The target is a response regulator from Leptospiraceae, possibly a single domain of it, and the binder is a nanobody.

Target sequence: MKKVLIVDDNDRYANNLKSYFDQKKISSDRAYDAKQGLEYFSKNNDYDMIVSDVTMETQTSGLWMMRKIYKSGYKGLMVIASTGFDVWGVMPFSSYFLTWFCGLHWMIPKVPLKQGMVEWVPTILSKGKSNPF

Starting nanobody: QVQLQESGGGLVQAGGSLRLSCAASGNIFGADAYGWYRQAPGKERELVAGIASDGDIVYADSVKGRFTISRDNAKNTVYLQMNSLKPEDTAVYYCAVLNIANEDAGEGTLYWGQGTQVTVSS

This is the structural model for those sequences.
Amino acid sequence: MKKVLIVDDNDRYANNLKSYFDQKKISSDRAYDAKQGLEYFSKNNDYDMIVSDVTMETQTSGLWMMRKIYKSGYKGLMVIASTGFDVWGVMPFSSYFLTWFCGLHWMIPKVPLKQGMVEWVPTILSKGKSNPF
Amino acid sequence: QVQLQESGGGLVQAGGSLRLSCAASGNIFGADAYGWYRQAPGKERELVAGIASDGDIVYADSVKGRFTISRDNAKNTVYLQMNSLKPEDTAVYYCAVLNIANEDAGEGTLYWGQGTQVTVSS
């Protein structure tokens, strides 16, 4: 894995993600909202992973961006950082929906991420794996 | 603000059919996805069928070939045709609408109806 796009309007989450990827010697670009995220993707499609918040300029702008990228035939890993998806057992229908709607491979719970800990929660597309590496 | 009203539930014998309707109020024209979920006693709510604004459709494996989702944009209504019903289909069925690209509304969100009971007797 060489390059990641981080899409999050919150500096604390984005900086913690950047630090995590820096420690793994993985390059990252940062977009501050869904429109900028789509612009980065449109100009540079060699991202191995896209990590996005759902709620940025609107409550669902991250979903809009991810759906457009998914429909474009993106073959990399789609990842959401969210507080609403910390445990699959709590919101399994949302995970299934996101897998169908956005091609979601992984979720990163934001509560641990706020403290600098990146936890990888697989969707059905990453079944049996503990992390994307 | 979106309000959803399901109708068409009821008691039906196994092998029978029902058609669920979900009428939406408010400005949901151009919503990004519509769906039917169900929740049986003691189980988690699960996606049954979904349809995206671009026509992309998904079905749960347990209902493929028996259920058909459709929509009528002019009536702001989503339908679920349920054929060859089985006792295992007994659940409360919920309509859901996802609106994710509406800068003018200020909020995108997942809206839920109150649910309609479907009971399939053997």

The site spans helical surface around the target's W64 and F97, plus neighbouring loops. Numbering runs sequentially along each chain, not by an antibody scheme. All structures and binding changes here are computed, and none has been confirmed by measurement.

## Charge in CDR3

Is the mutant with E to R at position 103 and E to T at 107 predicted to bind worse than the start? No, better, and it becomes the working design. The start has no reliable pose, whereas now R103 rests against the target's T55 and T107 makes no consistent contact. Shedding two negative charges may help, but the substitutions cannot be judged separately.

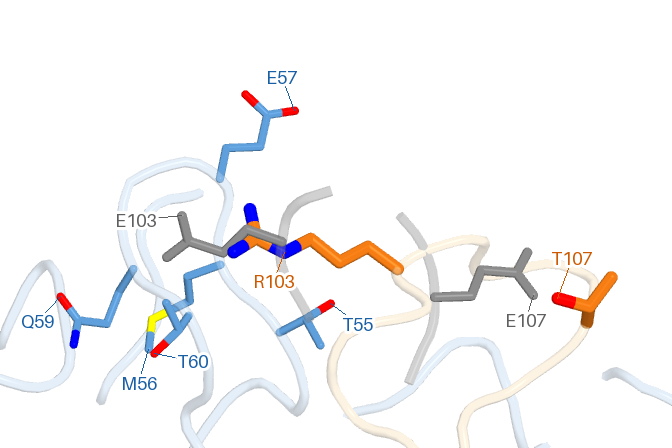
Substitutions at 103 and 107 near target T55 and E57, poses overlaid, with old side chains gray, new ones orange and target residues blue. Here and below, any dashes link polar atoms that lie close in one sampled model; some don't hold up in repeat predictions, and the text doesn't count them.

## Larger hydrophobic residues

How does predicted binding respond to A to L at position 105 and L to F at 110? It improves, and both carry forward. A105 only grazes the target's T83, while leucine reaches its V54. F110 keeps leucine's contacts with target S94 and F97. More buried nonpolar surface is a plausible reason.

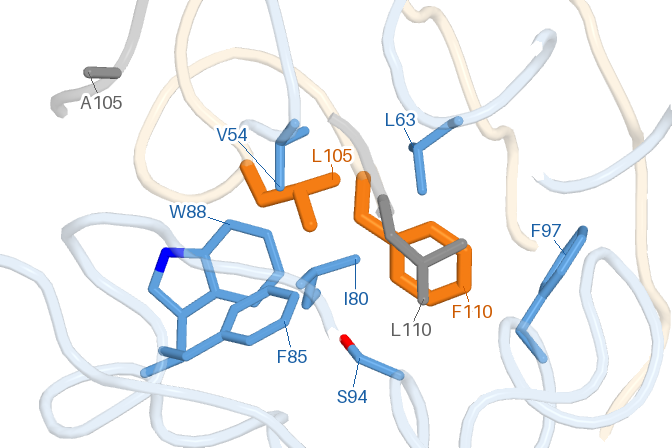
Substitutions at 105 and 110 near target V54, S94 and F97.

## CDR1 and CDR3

Would D to N at position 32 and R to P at 103 give a better predicted binder? No, a worse one. N32 loses aspartate's hydrogen bond and packing with the target's W64. P103 leaves target E57 for W64 as the pose shifts, and binder Y37 loses target F97. The working design stays.

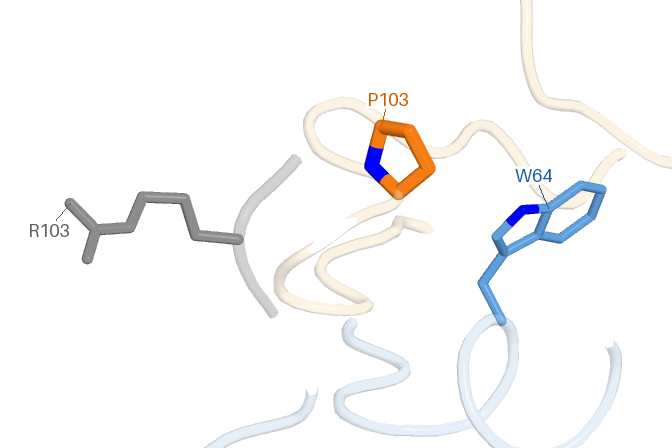
R to P at 103 near target W64, poses overlaid.

## Positions 52, 104 and 106

Is the mutant with A to V at position 52, D to Q at 104 and G to D at 106 expected to bind worse? Yes, worse. V52 extends alanine's contact with target W100 to W64, R67 and F101, but Q104 and D106 contribute little contact. Binder Y37 loses its packing and hydrogen bond with target F93, which may outweigh the gains.

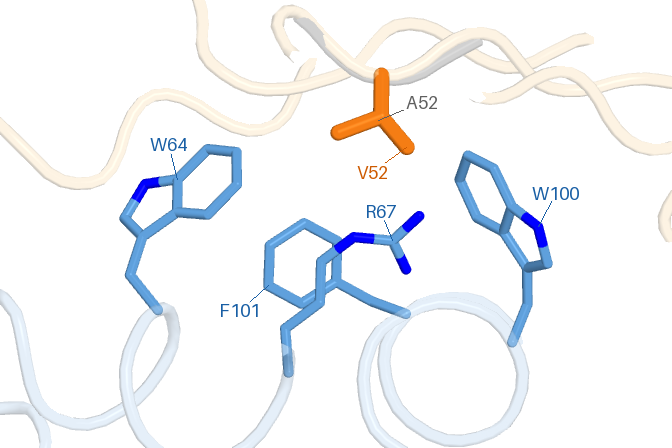
A to V at 52 near target W64, R67, W100 and F101.

## Across CDR2 and CDR3

What is predicted for D to T at position 56, L to Y at 98, N to Y at 102 and R to Q at 103? Greatly impaired binding, with no reliable pose. In the working design, D56 forms salt bridges with target R67 and K71, and binder L98 lies against target F97 and F101. Neutral threonine cannot supply that charge pairing, though any of the substitutions could contribute.

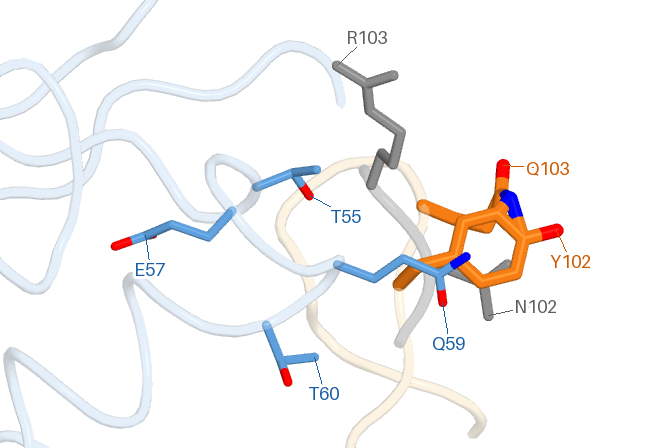
Substitutions at 102 and 103 near target T55, E57, Q59 and T60.

## Mostly CDR2

Would I to V at position 51, S to G at 53, D to Q at 56 and T to L at 109 give a better predicted binder? No, a far worse one, without a dependable pose. Binder I51, S53 and T109 make little or no contact, so removing D56's charge is the likeliest cause.

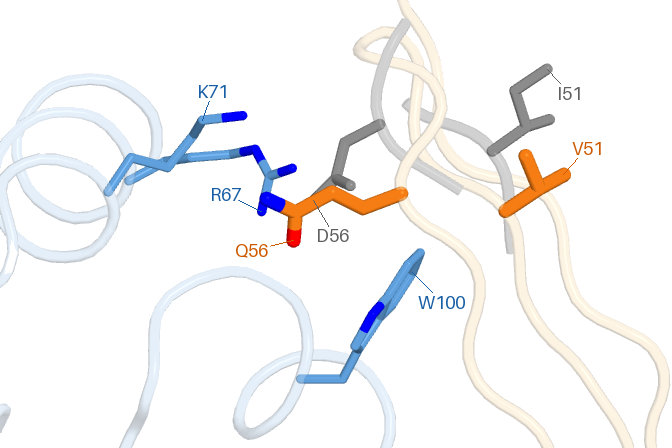
Substitutions at 51 and 56 near target R67, K71 and W100.

## Aromatics at 58 and 106

Is the mutant with V to W at position 58, R to M at 103, D to T at 104 and G to Y at 106 predicted to bind worse? Yes, worse. W58 keeps valine's contact with target W100, but M103 and T104 find no lasting partner, and Y106 only brushes target F85. The pose shifts and binder L98 loses target F101, so the added bulk seems to buy little.

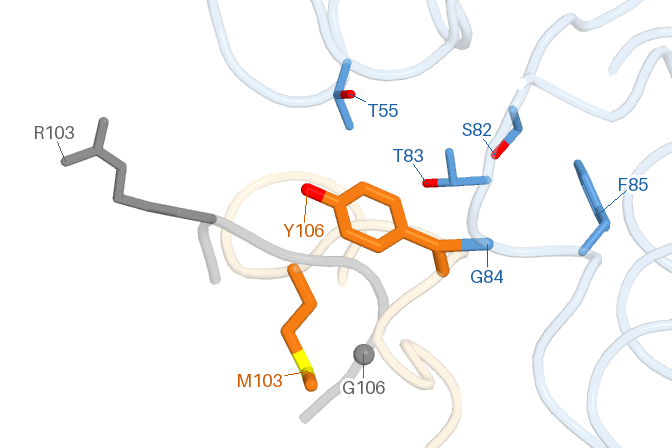
Substitutions at 103 and 106 near target T55 and F85, poses overlaid.

## Positions 33 and 58

How does predicted binding respond to A to L at position 33 and V to Y at 58? It is about unchanged, so the working design stays. The larger residues keep the same target partners: F97, W100 and F101 for L33, and W100 for Y58. Gains and losses elsewhere may cancel.

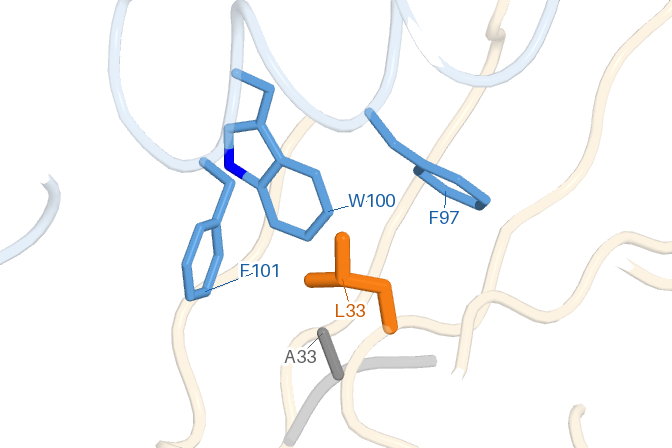
A to L at 33 near target F97, W100 and F101.

## Two aspartates

Would D to S at position 56 and D to E at 104 give a better predicted binder? No, a far worse one, with no trustworthy pose. Binder D104 hardly touches the target and its replacement keeps the charge. Suspicion again falls on losing D56's salt bridges to target R67 and K71.

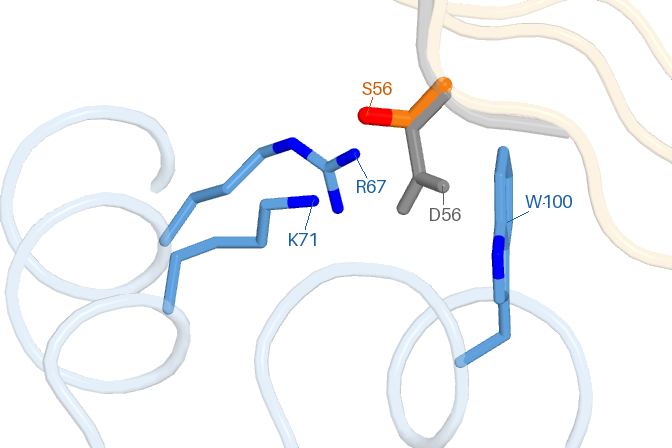
D to S at 56 near target R67 and K71, poses overlaid.

## Three neighbours in CDR3

Is the mutant with R to V at position 103, D to A at 104 and L to N at 105 expected to bind worse? Yes, far worse, and the pose becomes uncertain. R103 can no longer lie against target E57, and polar asparagine replaces the leucine touching target V54. Losing that hydrophobic fit may matter.

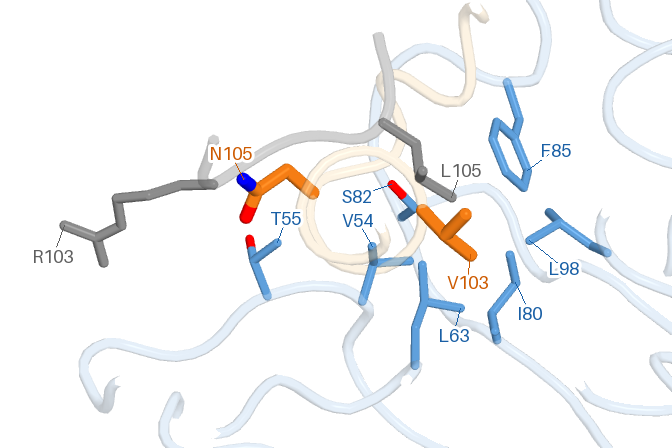
Substitutions at 103 and 105 near target V54, T55 and F85, poses overlaid.

## Same chemistry, larger size

What is predicted for D to E at position 54 and L to F at 105? Severely impaired binding, with no settled pose. Binder D54 forms a salt bridge with target R67, and a longer acid may misalign it. Phenylalanine could also fit poorly beside target V54, so the cause stays open.

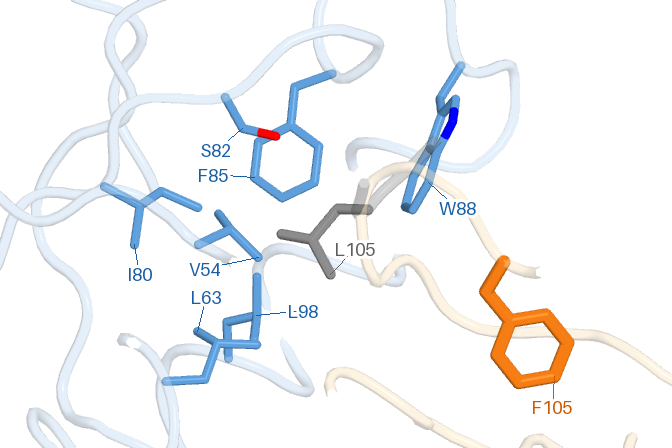
L to F at 105 near target V54, L63 and F85, poses overlaid.

## All three loops

Would A to L at position 33, S to P at 53, V to Y at 58 and N to Q at 102 give a better predicted binder? Yes, and it becomes the working design. L33 and Y58 keep their partners and were neutral together, which points to the other two substitutions. P53, like serine, skims target W64, while Q102 begins to brush target Q59 and T60. These light contacts explain little, though proline may stiffen CDR2 usefully.

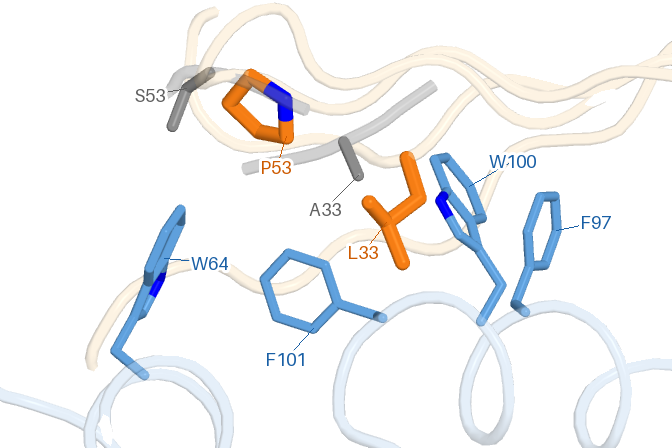
Substitutions at 33 and 53 near target W64, F97, W100 and F101.

## Positions 34, 107 and 110

Is the mutant with Y to V at position 34, T to P at 107 and F to Y at 110 predicted to bind worse? No, better, and all three carry forward. Position 34 still only grazes target F97, while 107 moves from target D86 to nonpolar V87. Y110 gives up target F97, keeps V90 and F93, and hydrogen bonds to the backbone of W88. Binder D104 also gains a hydrogen bond to target S82. These additions may together secure CDR3.

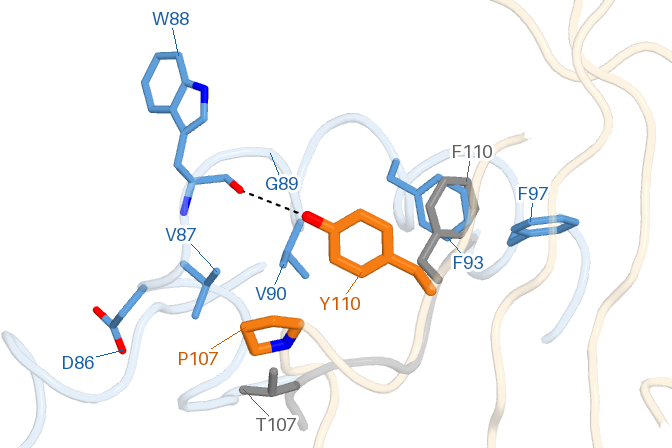
Substitutions at 107 and 110 near target V87, W88, V90 and F93.

## Added hydroxyls

How does predicted binding respond to L to Y at position 98 and A to S at 101? It is impaired. Y98 keeps leucine's contacts with target F93, F97 and L98 and adds a hydrogen bond to S94. S101 loses alanine's faint touch on target Q59 and T60. The contacts do not explain the decline, though burying a hydroxyl can be costly.

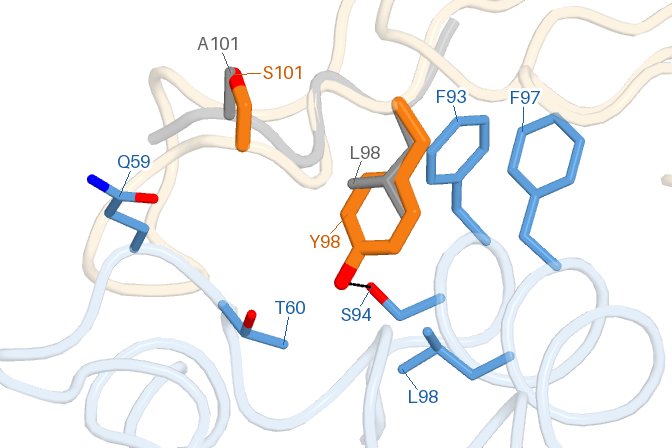
Substitutions at 98 and 101 near target T60, F93, S94 and F97.

## Positions 58, 96 and 103

Would Y to H at position 58, A to L at 96 and R to Y at 103 give a better predicted binder? No, a far worse one. H58 still meets target W100, but Y103 loses a backbone hydrogen bond to target T55. Binder positions 96 and 98 both lose target F93, perhaps because L96 crowds the interface.

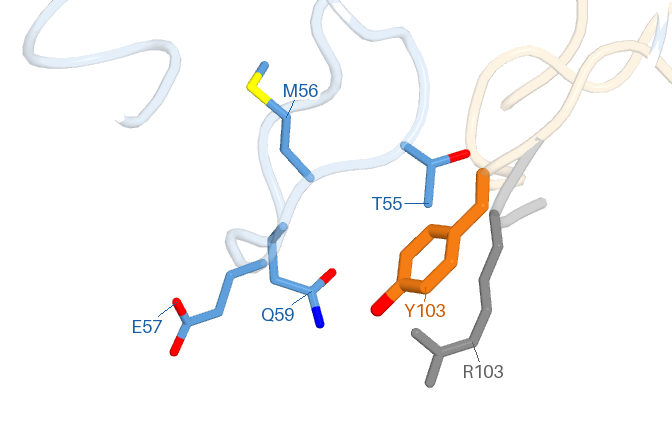
R to Y at 103 near target T55 and E57.

## Along CDR3

Is the mutant with L to F at position 98, A to K at 101, L to Y at 105 and Y to H at 110 expected to bind worse? Yes, worse. K101 settles against target T60, and Y105 adds contacts with target I80, S82 and T83. However, F98 loses target F93, and the hydrogen bonds from position 110 to target W88 and from D104 to target S82 disappear. Those losses may dominate.

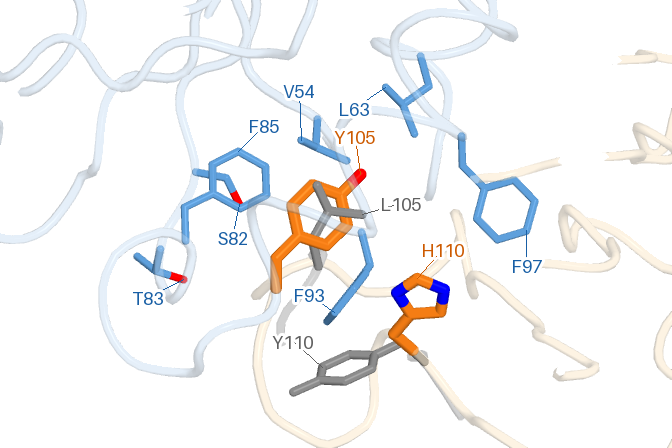
Substitutions at 105 and 110 near target V54, T83, F85 and F93.

## What the predictions favor

The best design is the mutant that introduced V34, P107 and Y110. It is predicted to bind far better than the start, with moderate confidence in its interface.

Final sequence: QVQLQESGGGLVQAGGSLRLSCAASGNIFGADLVGWYRQAPGKERELVAGIAPDGDIYYADSVKGRFTISRDNAKNTVYLQMNSLKPEDTAVYYCAVLNIAQRDLGPGTYYWGQGTQVTVSS

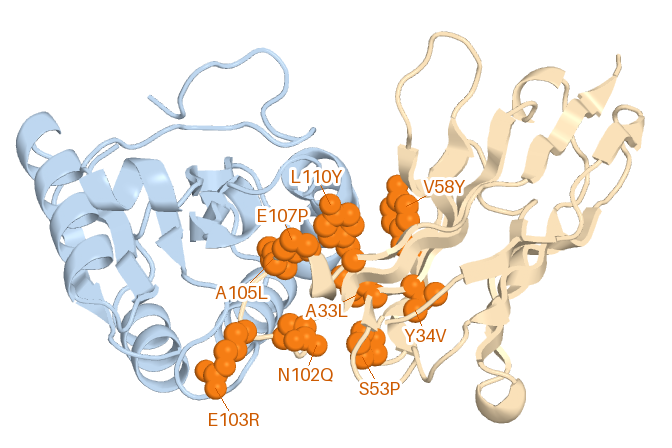
The final complex, with the target pale blue, the binder pale orange and side chains that differ from the start as orange spheres.

The predictions favor hydrophobic cover for the target's F93, Y96, F97, W100 and F101, supplied by binder L33, A52, Y58, A96, L98 and I100 and framework Y37, L47 and W112. They favor aspartates at binder 54 and 56, facing target R67. In CDR3 they favor R103 beside target T55, D104 hydrogen bonding to S82 and T83, leucine at 105 against V54 and F85, proline at 107 against V87, and tyrosine at 110 reaching the W88 backbone.

They argue against neutralising binder D56, replacing R103, putting aromatics at 98 or swapping out L105. Every mutant combines substitutions, so these preferences are inferences, and extra contacts alone do not ensure better predicted binding.